# Editing a minibinder against a DUF488 domain-containing protein

The target is a DUF488 domain-containing protein from unclassified Elusimicrobiota.

Target sequence: MKARPIQVRRFKDAKGGYRVLASWRRPERAVREAKVDLWIPELAPRVGLMRSYRQGRIGWKELNELYACQLRSPEAQNLLKPLALLSVRRNMVLLCDCPGGTKCPNRVLIQELESCRRDGNFALKLHERDA

Starting binder sequence: MKLKAAENMLEAFLNAEDFGEKSTALLKGVAELSENGVPSEIIDEFLEKAIEFMRKYKDTEPSEEEIYELFKDLFEKLKQ

A model of the two together, with the target as the first chain:
Amino acid sequence: MKARPIQVRRFKDAKGGYRVLASWRRPERAVREAKVDLWIPELAPRVGLMRSYRQGRIGWKELNELYACQLRSPEAQNLLKPLALLSVRRNMVLLCDCPGGTKCPNRVLIQELESCRRDGNFALKLHERDA
Amino acid sequence: MKLKAAENMLEAFLNAEDFGEKSTALLKGVAELSENGVPSEIIDEFLEKAIEFMRKYKDTEPSEEEIYELFKDLFEKLKQ
């Protein structure tokens, strides 16, 4: 059986799954409306990084590289590894407010979560019971 | 130490000011349990309870007693 896919959905489209928000903006209404299951602002791209991208000072490729570097820090890894464990157990949905499925930093976050799942350094043997 | 990791996570939950701080406390606490050699089946059982707890209390604040109840089985299993 394949590993559970990690999905990206906008707030209005997210139904079901375990919904994770990696954003500096506080999601008080979305939490109240039962749309956000975990809010982890520390996993969001640094504010200056996103600002530079939106202002055209760096391109999409540079944003991906710098955000991946952020996510590989020990501090970020302490959050990503347990999140990767959860993604093995539950259908995980990363929430975004990106218009129309355009370029989204959550792709980088998915890549790093999938890397954590492949490394096997964190308790990913849970699926052995299904065989 | 396994018990100390669980105590640290409980304290972080009790001191959390909002849902984001509880979310972070959960993830960091699970990482600390793993680093201290807590078996994966114990972590997984706790995580299942904790993610449902987070859903239950997303728009209301849990009491300290409800937070202690979430951690009760974890502490019992770590004491063996």

All structures and binding outcomes here are computed, and none has been tested by experiment.

1. The design with D18N, S23K and E52D is predicted to perform far worse than its parent, the best design so far (here the starting binder). In the parent, D18 and E52 form salt bridges with target R26 and R90, while S23 sits against target L38 and W39 and hydrogen-bonds to the W39 backbone. The variant has no reliable binding position. Removing one charge, shortening another's reach and crowding the serine's site could each contribute.

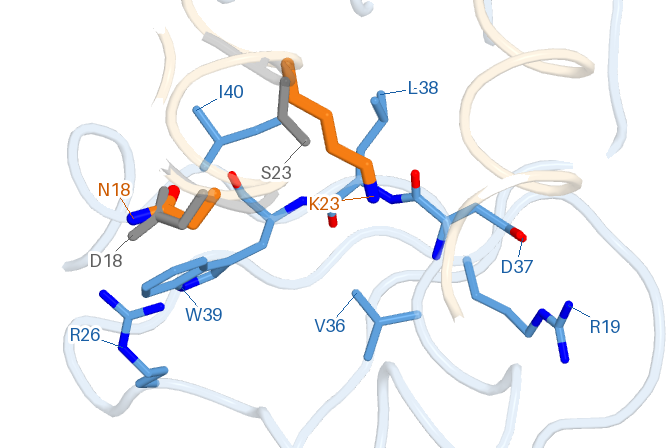
S23K and D18N are overlaid on the parent's pose near target R26, L38 and W39, with old side chains gray, new ones orange and target residues blue. The close-ups each come from a single predicted structure, whose polar contacts are dashed; the text follows the consensus of the predictions, so the two can differ.

2. With L26N and L27I, predicted affinity drops sharply. Both positions are in the binder's second helix. L26 only grazes target L38, and N26 makes no lasting contact. L27 lies against target I40, L79, P82 and L83, whereas isoleucine keeps I40 and L79 and trades the others for L38. Binder F19 and S23 also lose packing. Side-chain shape may matter here, although the polar N26 could be equally responsible.

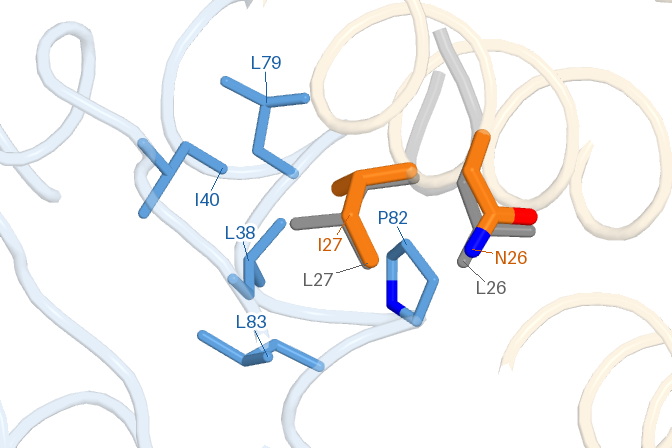
L27I and L26N are shown with target L38, I40, L79, P82 and L83.

3. The computed verdict on T24M, I43Y and I51Y is strongly detrimental. Methionine cannot reproduce the hydrogen bond from T24 to target E42. In the binder's third helix, I43 just brushes target L85, while I51 nestles among target Y18, L86 and R90. Tyrosine may be too large there, but the variant yields no dependable complex in which to check.

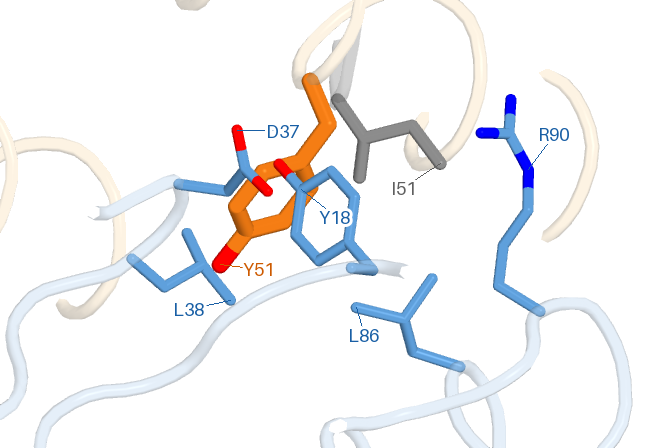
I51Y is overlaid on the parent's pose among target Y18, L38, L86 and R90.

4. The modelled interaction of the design with S23K and E35S loses much of the parent's strength. No convincing binding arrangement emerges. E35 has only a glancing contact with target N78, so suspicion falls on S23K, which also appears in design 1. A long, charged lysine probably fits poorly where serine approaches the backbone of target W39.

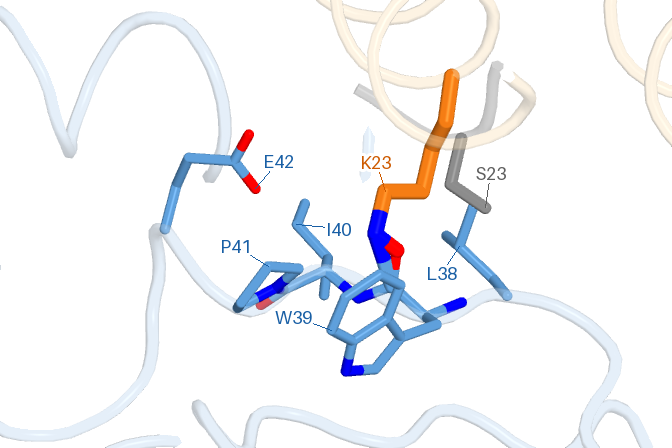
S23K is shown beside target L38, W39 and I40.

5. Against the target, the L27D design is expected to perform worse than the parent. Leucine's contacts with target I40, L79, P82 and L83 disappear, and the binder adopts another pose, with D27 skimming target L85, G120, N121 and F122. This single edit isolates position 27. The likely explanation is that burying a carboxylate against a hydrophobic patch costs it water without supplying a partner.

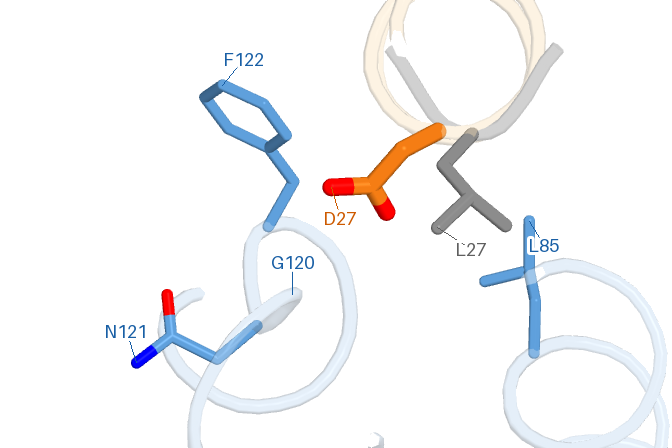
L27D is shown near target L85, N121 and F122, with the parent overlaid on the new pose.

6. As a result of F19Q and S23D, computed affinity falls steeply. In the parent, F19 covers target D37, L38 and W39, and S23 lies along the same loop. The variant finds no well-defined placement. Glutamine gives up hydrophobic surface, and aspartate brings a negative charge toward a stretch that includes target D37, so either could be at fault.

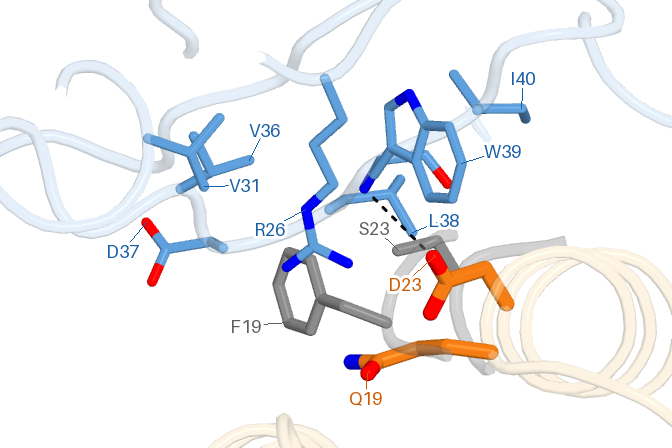
S23D and F19Q are shown beside target D37, L38 and W39.

7. For A31S with E35K, the predicted verdict is beneficial. A31 rests against target N78 and P82, and serine adds a hydrogen bond to the N78 backbone. Lysine turns the faint contact at binder position 35 into another hydrogen bond with N78. Donors appear to suit this polar spot beside the hydrophobic patch, though neither edit is tested alone. Both carry forward into the new parent.

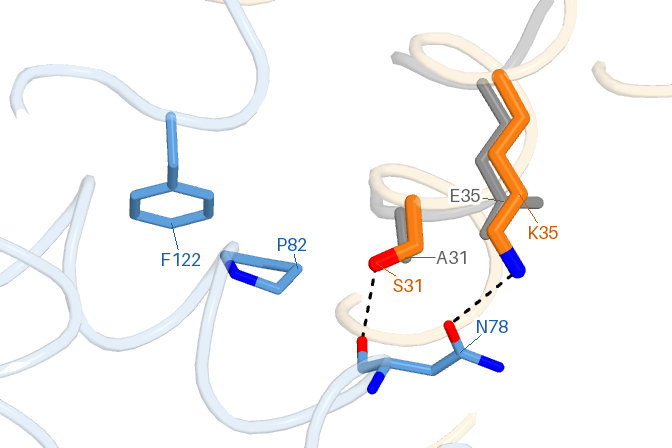
A31S and E35K are shown with target N78, P82 and F122.

8. The design carrying G20L, M54F and K58V binds far more weakly than the parent in the prediction. Before the edits, G20 lightly touches target W39, M54 leans on target L38, and K58 forms a salt bridge with target D37 despite lying near the like-charged R19. Afterward, the binder's position is uncertain. Added bulk at 20 or 54 could obstruct docking, and valine cannot keep the salt bridge.

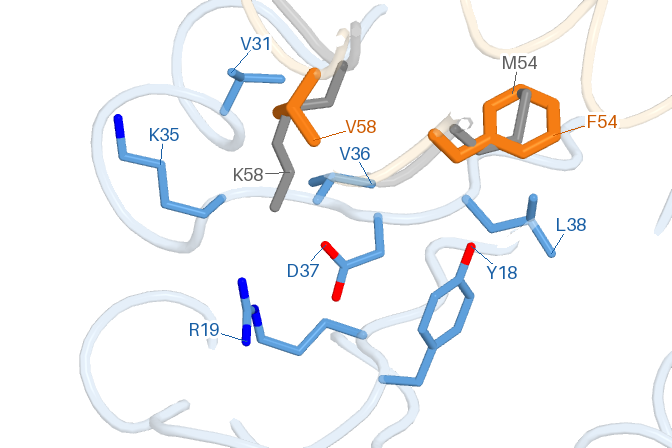
K58V and M54F are overlaid on the parent's pose near target R19, D37 and L38.

9. The design with L27A, S34K and S40G is predicted to fare far worse than the parent. The binder docks differently, and A27 meets target L85 and F122 in place of I40, L79 and P82. Binder position 34 exchanges a slight contact with target L124 for an unfavorable approach to the positive R89, which G40 also grazes. As in design 5, losing L27 accompanies a changed pose, suggesting that it anchors the helix.

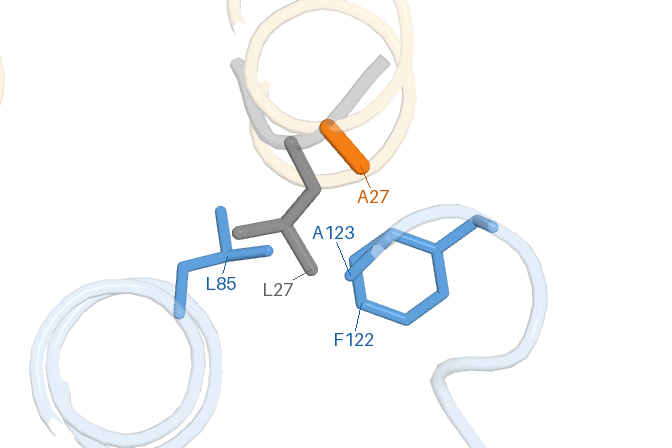
L27A is shown near target L85, F122 and A123, with the parent overlaid on the new pose.

10. With K28Q, S40D and E48Q, expected affinity holds about level. In a different pose, Q28 loses lysine's contact with target L79, while D40 gains a salt bridge to target R89. Q48 replaces the salt bridge to target R90 with hydrogen bonds to target Y18 and the D37 backbone. Gains and losses may cancel, and the parent stays unchanged.

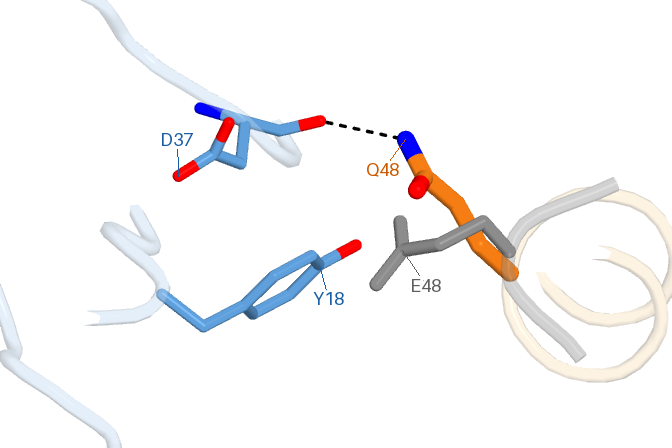
E48Q is shown with target Y18 and D37, with the parent overlaid on the new pose.

11. The computed verdict on D44V is favorable. This third-helix position gives up its salt bridge with target R89 and settles against target L85. Binder S40, E48 and I51 gain contacts with target L85, Y18 and D37, respectively. Meanwhile, binder T24 and I51 lose hydrogen bonds and L47 leaves target L85. Covering a hydrophobic side chain seems to be worth more here than an ion pair that competes with water. D44V joins the parent.

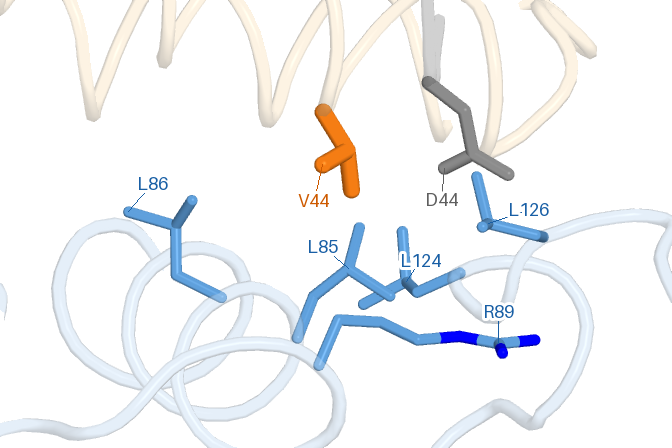
D44V is shown among target L85, L86, R89 and L126.

12. The modelled interaction of the S40M design keeps roughly the parent's strength. Serine touches target L85 and L124, whereas methionine reaches target K81 and P82 as the binder shifts. Binder S31 and S34 gain contacts around target N78 and L79, but F19 and S23 both lose packing against target W39. A gain at one end of the helix apparently costs something at the other, and S40 stays.

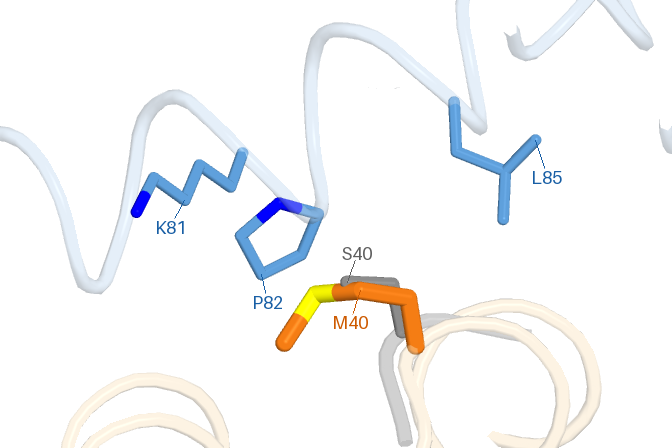
S40M is shown near target K81, P82 and L85, with the parent overlaid on the new pose.

13. The design with S23T and E45D is predicted to perform on a par with the parent. Threonine preserves the contacts with target L38 and W39, including the backbone hydrogen bond, and also reaches I40. D45 adds a salt bridge to target R89, and binder T24 regains its bond to target E42. The contacts do not explain why this brings no gain. Neither edit is kept, but position 23 seems to tolerate another small hydroxyl residue.

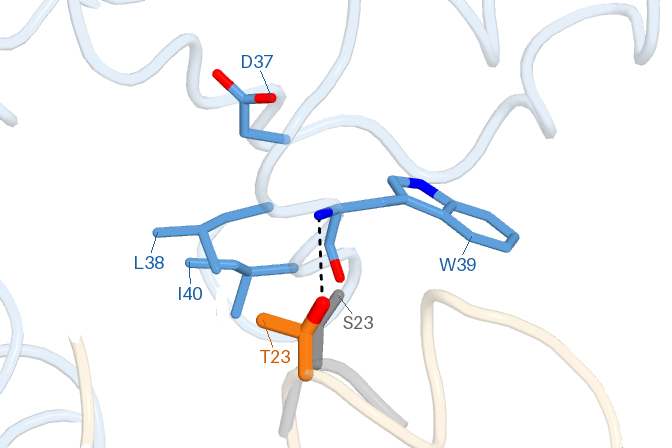
S23T is shown beside target L38, W39 and I40.

14. Following K35A and E48K, predicted affinity decreases greatly. No trustworthy complex is found. Alanine removes the hydrogen bond from K35 to target N78. Lysine reverses the charge of E48, which touches target Y18 and pairs with target R90, so repulsion may compound the lost bond.

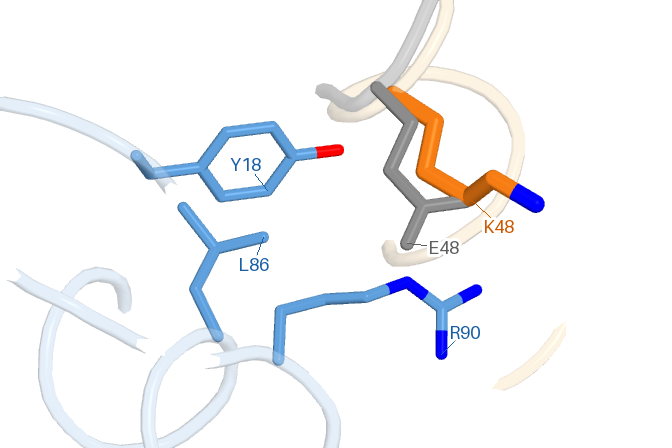
E48K is overlaid on the parent's pose near target Y18, L86 and R90.

15. For S31L, E41R and E48R, the computed verdict is severely detrimental. The binder again lacks a settled position. Leucine removes the hydroxyl of S31 beside target N78, while E41 has no lasting target contact to lose. R48 puts a positive charge where glutamate pairs with target R90. Since neutral Q48 is tolerated in design 10, albeit in another pose, repulsion seems a likelier problem than the missing salt bridge.

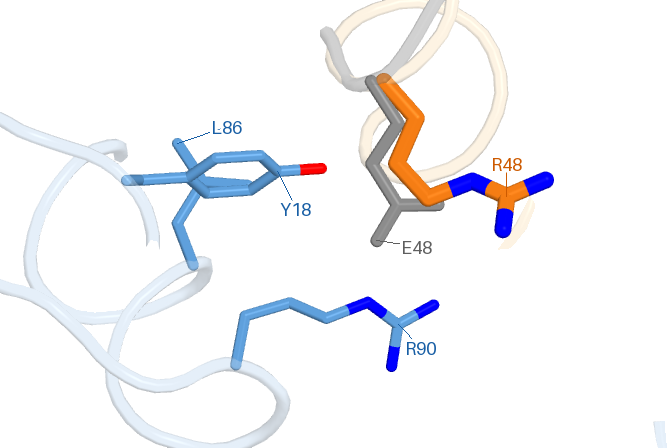
E48R is overlaid on the parent's pose near target Y18, L86 and R90.

16. The predicted interaction of the design with F19L, G20S and I43Q gains strength over the parent. L19 retains phenylalanine's contacts with target R32, V36 and W39 but releases D37 and L38. S20 turns glycine's light touch into packing against target W39 and P41, and Q43 keeps the contact with target L85. Binder L47 and I51 gain contacts with target P82 and L86, although K58 approaches the like-charged R19. The binder may sit more snugly, but the credit cannot be divided. All three edits are kept.

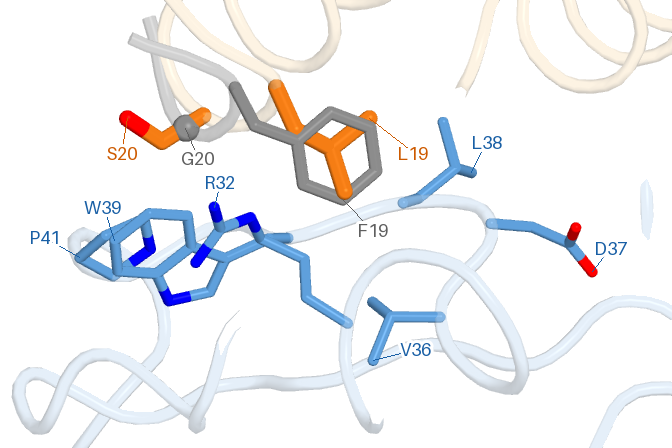
F19L and G20S are shown with target R32, V36, W39 and P41.

Design 16 is the best overall, combining F19L, G20S, A31S, E35K, I43Q and D44V. Its interface is modelled with confidence, and it is predicted to bind far better than the starting binder.

Final sequence: MKLKAAENMLEAFLNAEDLSEKSTALLKGVSELSKNGVPSEIQVEFLEKAIEFMRKYKDTEPSEEEIYELFKDLFEKLKQ

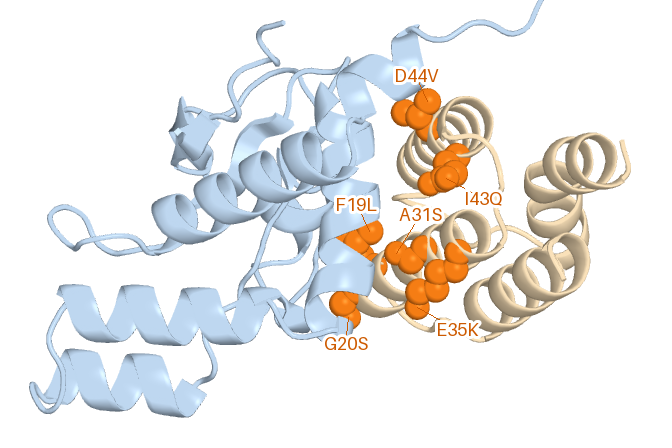
The whole final complex is shown with the target pale blue, the binder pale orange and the side chains that differ from the start as orange spheres.

For this target, the predictions favor a hydrophobic center with polar contacts around it. Binder L27 lies against target I40, L79 and P82, and V44, L47 and I51 extend the coverage across target L85, L86 and Y18. Single edits give the clearest evidence, favoring leucine over aspartate at 27 and valine over aspartate at 44.

Beside target W39, the favored binder residues are hydrophobic at 19, small at 20, and serine or threonine at 23. Target N78 appears to suit hydrogen-bond donors at binder positions 31 and 35. At the rim, binder D18, K28 and R55 form salt bridges with target R26, E42 and D37, respectively, though their individual value is untested.

The predictions argue against replacing binder L27 with aspartate, alanine or isoleucine, placing a charge at 23, making 48 positive, or adding bulk at 20, 31, 51 or 54. Apart from L27D, these warnings come from combined edits and are tentative. Extra contacts do not always raise predicted affinity, so each is best weighed against what the rest of the interface gives up.